Scientist: What are we designing against, and how does the starting design sit on it?

Colleague: The target is an Ig-like domain-containing protein from bacteria, and the sequence shown may be just one domain of it. The binder is a nanobody, numbered sequentially along the chain. Structures and changes in binding alike come from computational prediction, and no measurement has confirmed them.

Target sequence: MDPDGNPYKVYVNVCAEFNADGSLVPLSFVWEDGTRYTIDRVTDVRLAASLKAGGIGMRYTCRVRGRLTYLFLDDNRWFMERKGV

Starting binder sequence: QVQLVESGGGSVQAGGSLRLSCAASGYTLSDKAMGWFRQAPGKEREGVAALISLARFRYYADSVKGRFTVSLDNAKNTVYLQMNSLKPEDTALYYCAASSRGFSSLFDPGDADYWGQGTQVTVSA

Backbone model:
């Protein structure tokens, strides 16, 4: 169950590297079906609104299996947008 | 009233090091994105490095990765670019830029809200 009650908001587990210089790099996430997706490259990082999930968070634009997708971080929780219902 | 002032440029032999500074006034950097750009004569301005403070995320252009490091000193409200193993192709006018939102890895200059005036770096063979 989504704790916010939003059917388009999918919280995901993220594996991230916390580097000695203080930087944080997301490396992979686990989708709701249990599949792990490797993040090949982060191509944009900015404060942005999630149009489907609502609210403002740090939006990471990620290259995953040849496509770009959004990964959001807000309040120490990672989430993504579900494409369709 | 917002000012970004670059310093630390100069001339250096290939293989040498320089540290550029970008001091901000009228603008607090700890919750912003900062970028370093450069422009060589006859070339387009290109991105070098960026730091998105709130995300604790750093970008580097492929040509400088492993040689340049961007960092922020919150107490001095100053962003640095440490440039090691300098090459003649690093010769350029270096600008710092600030964004209230962030930067792409393609370093779109349109993401910047403010720009510094630039500091010259010259690397001789």
């Amino acid at each position: 169950m989504d704790p916010d009650g939003n059917p388009y908001k999918v919280y995901v587990n993220v594996c991230a590297e916390f580097n000695a210089d203080g930087s944080l790099v997301p490396l992979s996430f686990v989708w709701e079906d249990g599949t792990r997706y490797t993040i090949d490259r982060v191509t944009d990082v900015r404060l942005a609104a999630s149009l489907k999930a609502g609210g403002i968070g740090m939006r990471y634009t990620c290259r995953v299996r040849g496509r770009l997708t959004y990964l959001f971080l807000d309040d120490n929780r990672w989430f993504m947008e579900r494409k369709g219902v | 009233q917002v000012q970004l002032v670059e310093s630390g440029g100069g001339s250096v032999q290939a293989g040498g090091s320089l540290r550029l500074s970008c001091a901000a006034s009228g603008y607090t950097l700890s919750d912003k994105a900062m970028g370093w750009f450069r422009q060589a004569p006859g070339k387009e301005r290109e991105g070098v490095a960026a730091l998105i403070s709130l995300a604790r995320f750093r970008y580097y252009a492929d040509s400088v990765k492993g040689r340049f490091t961007v960092s922020l000193d919150n107490a001095k409200n100053t962003v640095y670019l440490q440039m090691n193993s300098l090459k003649p192709e690093d010769t350029a006018l270096y600008y710092c830029a600030a964004s209230s939102r962030g930067f792409s890895s393609l370093f779109d200059p349109g993401d910047a809200d403010y720009w510094g005036q630039g500091t010259q770096v010259t690397v001789s063979a």

In the modelled complex, CDR2 and CDR3 lie mainly against the target's strands. From CDR2, binder Ile52 packs on target Val45 and Met58, Ala55 on Met58 and Tyr60, Arg56 on Ser23 and Leu24, and Phe57 on Val25, Val42 and Val45. Arg58 forms a salt bridge with target Asp21, and Tyr59 packs on Thr43 and Asp44. From CDR3, the backbones of Arg101, Phe103 and Ser105 hydrogen-bond with the backbones of Leu47, Val45 and Thr43, Ser104 packs on Asp44, and Asp111 forms a salt bridge with Arg46. Binder Arg101 also sits near target Arg46, which has the same charge.

Scientist: The first step pairs two CDR2 substitutions, I52S/Y59M. Ile52 touches Val45 and Met58; Tyr59 packs on Thr43 and Asp44 and its side chain hydrogen-bonds to the backbone of Asp44 and Val45. What happens?

Colleague: Predicted affinity is much lower, so the starting design remains the incumbent. The model no longer places either new side chain with confidence, so there are no new contacts to read. Serine is small and polar where isoleucine met greasy residues, which probably hurts, but the pair can't be separated here.

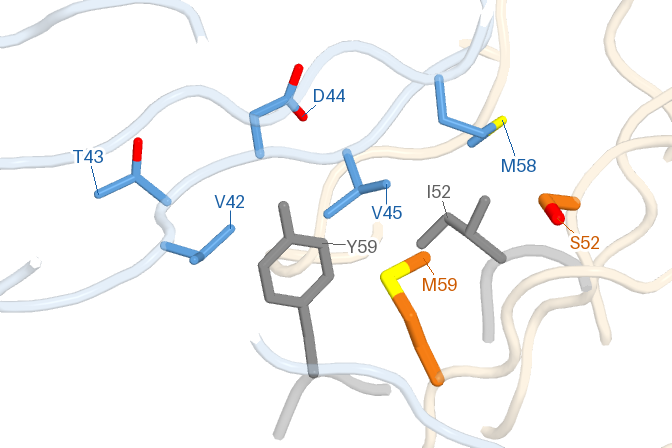
Close-up of I52S/Y59M, with the old side chains in gray, the new ones in orange and target residues, including Val45, Asp44 and Met58, in blue. Only one of the repeated predictions is pictured each time, with dashes for its possible hydrogen bonds; a bond that most other predictions lack is treated as absent in the text.

Scientist: Next, two CDR3 substitutions, G102R/S105N. Gly102 makes only slight contact with target Val45 and Arg46, while Ser105 packs on Thr43 and hydrogen-bonds to its backbone.

Colleague: This one also has a much lower predicted affinity, and neither substitution is kept. Neither new residue gets a reliable placement. Arg102 would bring a positive charge towards target Arg46, a plausible source of trouble, though Asn105 may share the blame.

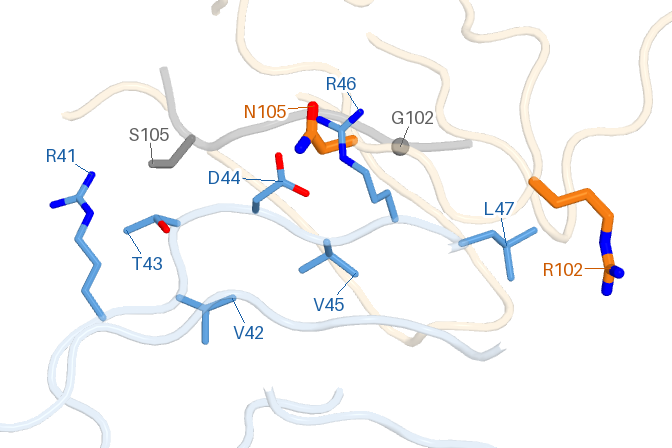
Close-up of G102R/S105N, with the variant laid onto the earlier design's pose near target Arg41, Thr43, Val45 and Arg46.

Scientist: Then Y59F/D111E. One substitution removes a hydroxyl in CDR2; the other lengthens an acidic side chain in CDR3 that pairs with target Arg46.

Colleague: Predicted affinity is higher, and both substitutions carry forward in a new incumbent. Phe59 gives up the side-chain hydrogen bonds to the backbone of Asp44 and Val45, but now packs on Val42, Thr43, Asp44 and Val45. Glu111 keeps the salt bridge with Arg46, though it also lies near the like-charged Asp44. The broader nonpolar packing may help, but this step alone doesn't say which substitution matters.

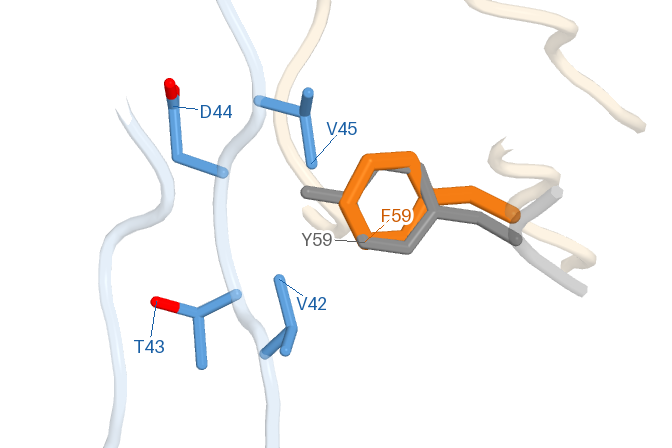
Close-up of Y59F, one of this step's two substitutions, with target Val42, Thr43, Asp44 and Val45.

Scientist: What about A55I/S104H? Ala55 is a small CDR2 residue against Met58 and Tyr60, and Ser104 is a small CDR3 residue against Asp44.

Colleague: The result is a much lower predicted affinity, so the incumbent keeps Ala55 and Ser104. The model finds no dependable position for either replacement. Both are bulkier than what they replace, so crowding is a reasonable guess, with the shares unknown.

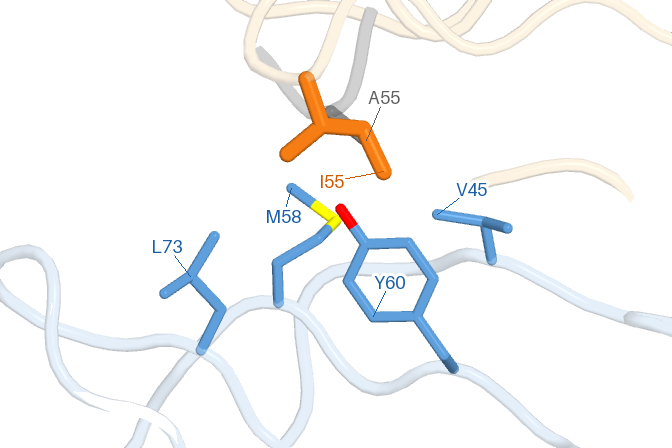
Close-up of A55I, one of this step's two substitutions, with the variant laid onto the earlier design's pose near target Val45, Met58 and Tyr60.

Scientist: Now a single substitution, F57V. Phe57 in CDR2 packs on target Val25, Val42 and Val45. Valine is still nonpolar, only smaller.

Colleague: Predicted affinity is lower, and Phe57 stays. Val57 packs on Val45 and Tyr60 but loses Val25 and Val42. Nearby, Ala55 gains packing on Val45 while Ile52 loses Met58. The likely reason is size: valine is too small to cover the same nonpolar patch.

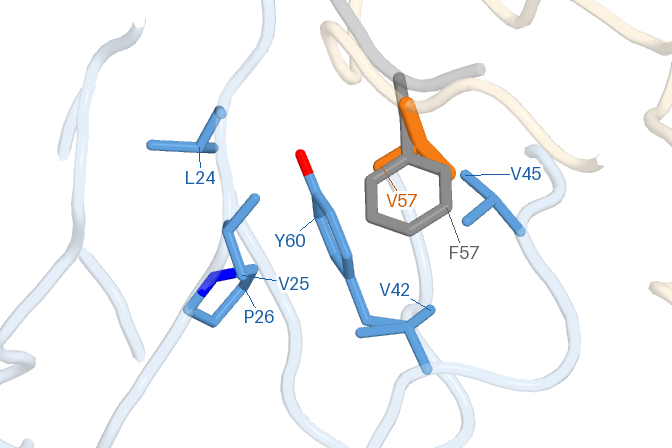
Close-up of F57V, with target Val25, Val42, Val45 and Tyr60.

Scientist: R101S comes next. Arg101 in CDR3 holds Leu47 through its backbone while its charge sits close to target Arg46.

Colleague: Predicted affinity rises, and Ser101 joins the incumbent. The backbone hydrogen bond with Leu47 survives, and the like charge near Arg46 is gone. Relief of that repulsion is the simplest inference.

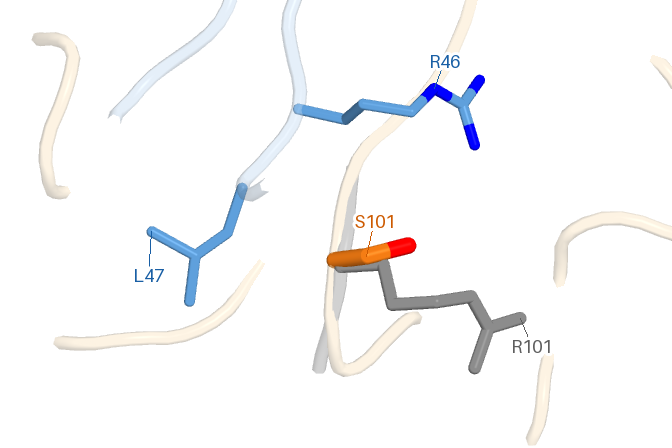
Close-up of R101S, with target Arg46 and Leu47.

Scientist: Back to CDR2, with F59T. Phe59 spans target Val42, Thr43, Asp44 and Val45; threonine is smaller and carries a hydroxyl.

Colleague: Much lower predicted affinity, so Phe59 stays. Thr59 has no pose the model trusts. Losing a large aromatic surface probably matters, since threonine can't cover those four residues.

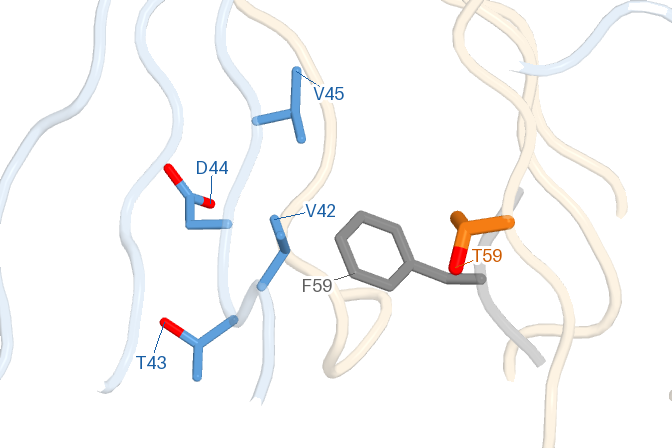
Close-up of F59T, with target Val42, Thr43, Asp44 and Val45.

Scientist: And F59Y? That restores the original tyrosine, this time with Glu111 and Ser101 in place.

Colleague: It lowers predicted affinity by a large margin, and the incumbent is unchanged. Tyr59 regains its side-chain hydrogen bonds to the backbone of Asp44 and Val45, but packs only on Thr43 and Asp44. Elsewhere, Ile52 loses Met58 and Phe103 loses its backbone hydrogen bond with Val45. In this background, then, the phenylalanine is favored by itself, perhaps because the nonpolar ring suits the valines better.

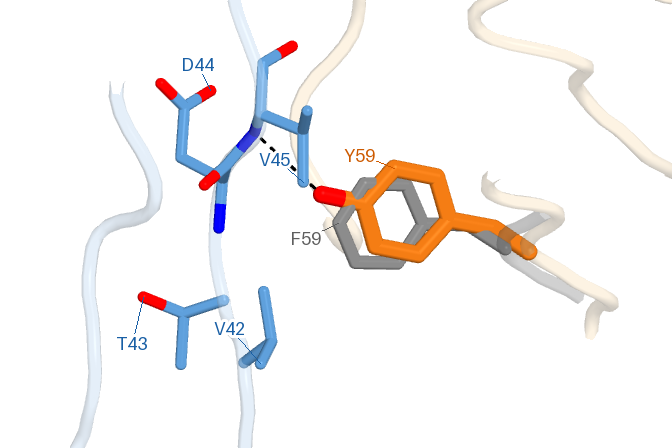
Close-up of F59Y, with target Val42, Thr43, Asp44 and Val45.

Scientist: Turn to CDR3 with S104Y, which puts a large aromatic ring where a small serine packs on target Asp44.

Colleague: Predicted affinity comes out much lower, and Ser104 is retained. The tyrosine isn't placed with confidence. Its bulk is the likeliest problem.

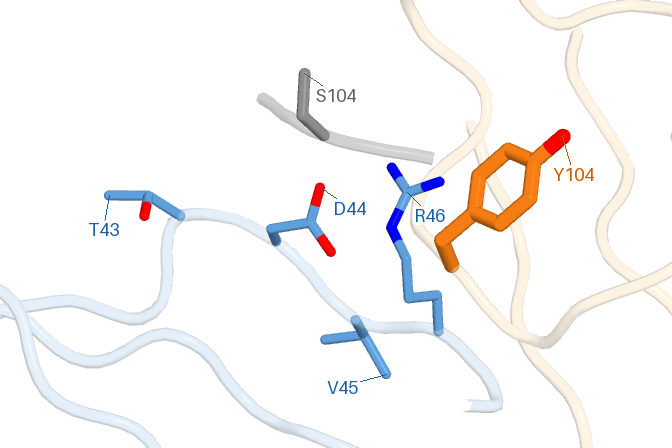
Close-up of S104Y, with the variant laid onto the earlier design's pose near target Thr43, Asp44, Val45 and Arg46.

Scientist: The next step is R56G/S101A. Arg56 in CDR2 packs on Ser23 and Leu24 and shares a backbone hydrogen bond with Leu24; Ser101 pairs with Leu47 through its backbone.

Colleague: Predicted affinity is much lower, so neither substitution is adopted. Gly56 only grazes Gly22, Ser23 and Leu24, and the hydrogen bond with Leu24 disappears. Ala101 keeps its bond with Leu47. Phe57 gains packing on Tyr60, but Ala55 loses it, and Phe103 loses its hydrogen bond with Val45. The contacts point towards the missing arginine side chain, although this pair alone can't prove it.

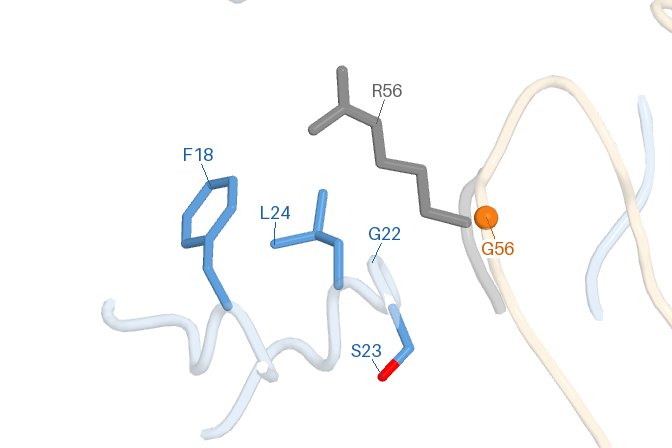
Close-up of R56G, one of this step's two substitutions, with target Phe18, Gly22, Ser23 and Leu24.

Scientist: S104T is a gentler test of that CDR3 position: still a hydroxyl, with one extra methyl group.

Colleague: Even so, predicted affinity is much lower, and serine stays. Thr104 still packs on Asp44, but the backbone hydrogen bonds from Ser101 to Leu47 and from Phe103 to Val45 are both lost. The added bulk may disturb how the loop settles.

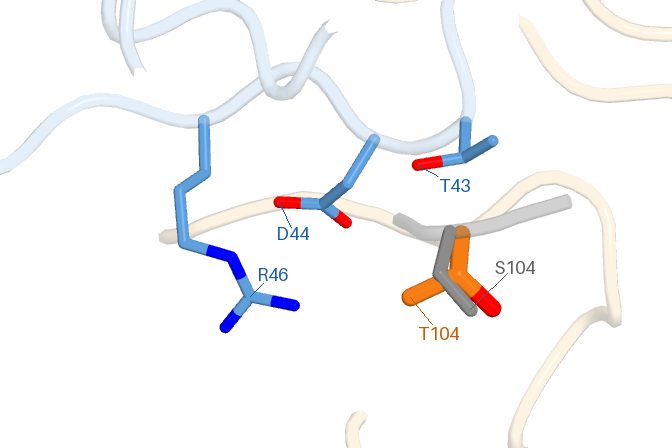
Close-up of S104T, with target Thr43, Asp44 and Arg46.

Scientist: Consider S105Q. Ser105 sits on target Thr43, with Arg41 nearby, and glutamine is longer but uncharged.

Colleague: Predicted affinity is about the same, so the incumbent keeps Ser105. Gln105 retains the backbone hydrogen bond with Thr43 and packs there, and it adds packing and a hydrogen bond to Arg41. It loses serine's side-chain hydrogen bond to Thr43's backbone, so the gains and losses may roughly cancel.

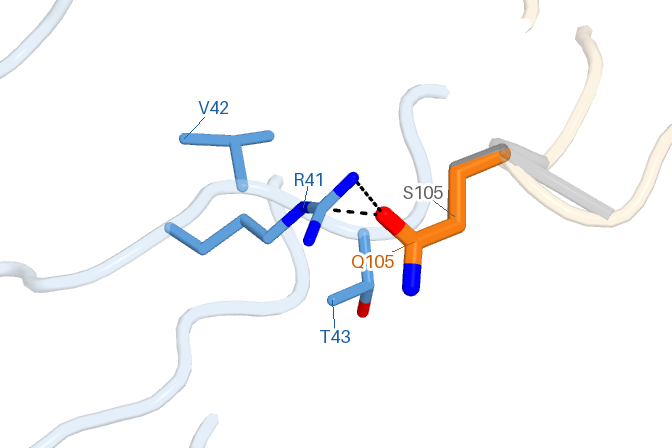
Close-up of S105Q, with target Arg41, Val42 and Thr43.

Scientist: I52D puts an acidic residue in CDR2 where isoleucine packs on target Val45 and Met58.

Colleague: That brings a much lower predicted affinity, and Ile52 remains. Asp52 has no credible placement. A charge facing two nonpolar side chains is a poor match, which probably explains it.

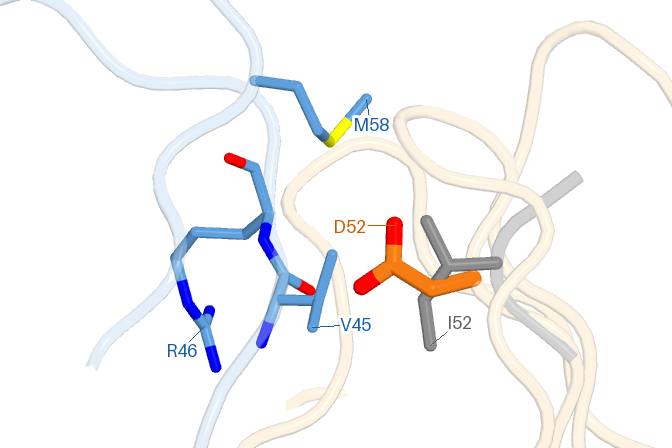
Close-up of I52D, with the variant laid onto the earlier design's pose near target Val45, Arg46 and Met58.

Scientist: S104K offers a positive charge beside target Asp44. Does the opposite charge pay?

Colleague: No, predicted affinity is much lower, and Ser104 holds its place. The model can't settle Lys104, so no salt bridge with Asp44 is seen. Size could again be the obstacle, and target Arg46 is also close enough to make a positive charge risky.

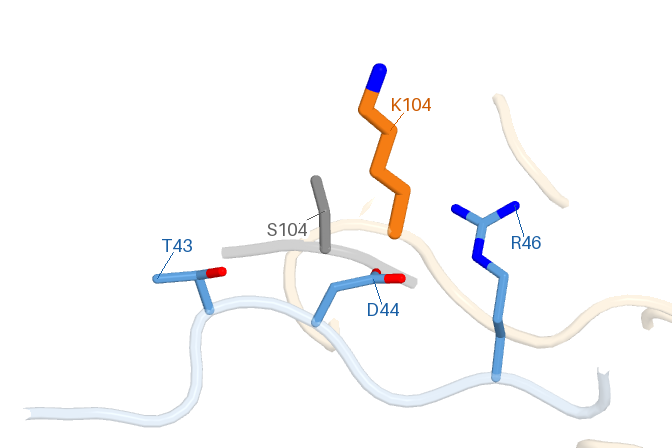
Close-up of S104K, with target Thr43, Asp44 and Arg46.

Scientist: With valine tried at position 57, F57W goes the other way: a larger aromatic against the same target valines.

Colleague: Predicted affinity is much lower here too, and Phe57 is kept. Trp57 packs on Val25, Val42 and Val45, just as phenylalanine does, so the contacts don't explain the drop. Tryptophan may simply be too big, but that is a guess.

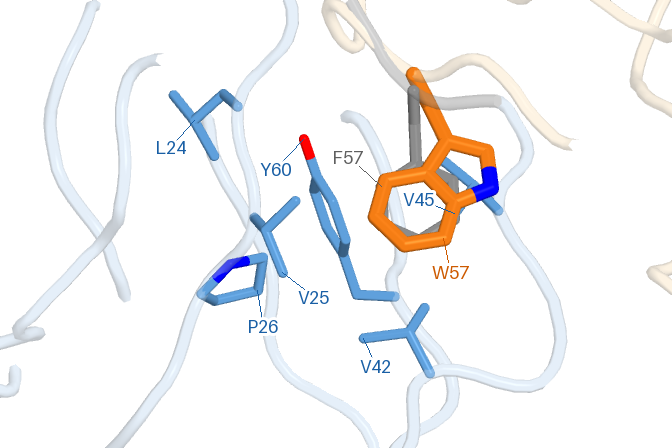
Close-up of F57W, with target Val25, Val42, Val45 and Tyr60.

Scientist: S105E revisits the CDR3 position near target Arg41, now with a negative charge.

Colleague: Predicted affinity is higher, and Glu105 enters the incumbent. It forms a salt bridge with Arg41 while keeping the backbone hydrogen bond with Thr43 and the packing there. Glutamine reached Arg41 without a clear change, so the charge itself seems to be what helps.

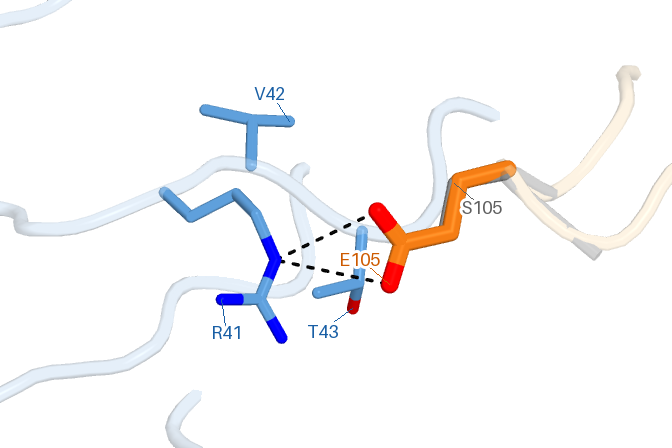
Close-up of S105E, with target Arg41, Val42 and Thr43.

Scientist: S101A now stands alone, without any change at Arg56. It removes the serine hydroxyl near target Leu47 and Arg46.

Colleague: Predicted affinity is essentially unchanged, so Ser101 stays. Ala101 keeps the backbone hydrogen bond with Leu47, which suggests the hydroxyl contributes little. It also makes R56G the more likely cause of the drop when the two were combined.

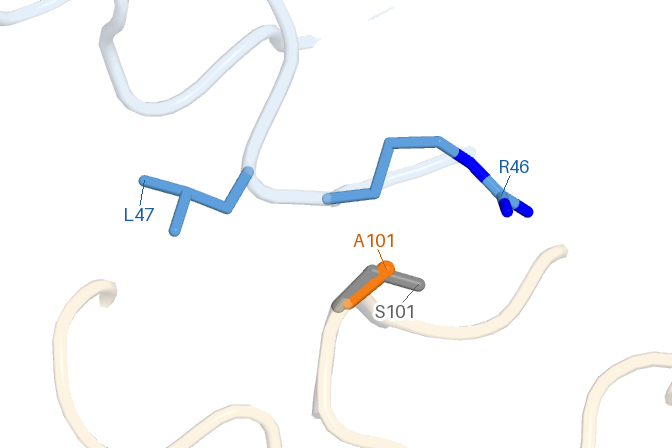
Close-up of S101A, with target Arg46 and Leu47.

Scientist: And G102A, which adds a single methyl group to the glycine beside target Val45 and Arg46?

Colleague: Predicted affinity is much lower, so Gly102 stays. Ala102 gains packing on Arg46, but Ile52 loses Met58, Ala55 loses its backbone hydrogen bond to Tyr60, and Phe59 loses Val42. One local contact seems to come at the cost of the wider fit.

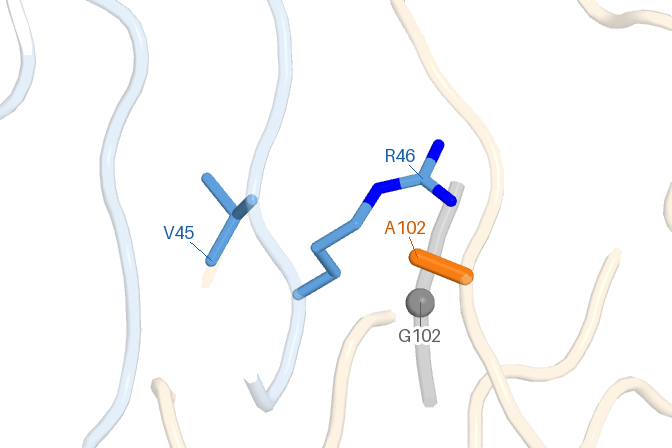
Close-up of G102A, with target Val45 and Arg46.

Scientist: So which design stands as the overall best?

Colleague: The incumbent carrying Y59F/R101S/S105E/D111E. Its predicted affinity is much higher than the starting design's, and the model is moderately confident in its interface.

Final binder sequence: QVQLVESGGGSVQAGGSLRLSCAASGYTLSDKAMGWFRQAPGKEREGVAALISLARFRFYADSVKGRFTVSLDNAKNTVYLQMNSLKPEDTALYYCAASSSGFSELFDPGEADYWGQGTQVTVSA

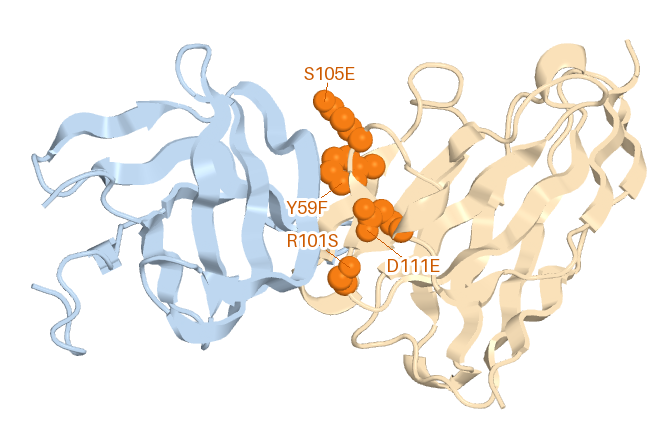
The whole final complex, with the target in pale blue, the binder in pale orange and the side chains that differ from the start as orange spheres.

Scientist: What does this target want from a binder?

Colleague: The predictions favor a nonpolar CDR2 surface over target Val25, Val42, Val45 and Met58. Phenylalanine is the best residue tried at both 57 and 59: valine and tryptophan do worse at 57, threonine and tyrosine at 59. Position 52 favors isoleucine over aspartate, and probably over serine, which was tried only alongside Y59M. Arg56 appears worth keeping for its contacts with Ser23 and Leu24.

In CDR3, the predictions favor acidic side chains facing the target's arginines. Glu105 pairs with Arg41, and Glu111 pairs with Arg46, although the benefit of glutamate over aspartate at 111 was never isolated. Position 101 needs no particular side chain, since serine and alanine score alike, but a positive charge near Arg46 is best avoided.

Small residues matter where the loop lies close. Position 104 favors serine over threonine, tyrosine and lysine, and position 102 favors glycine over even alanine. Ala55 may be similar, but isoleucine there was tried only together with S104H. The things to avoid are polar or charged groups against the nonpolar patch, extra bulk at 102 and 104, and positive charge beside the arginines.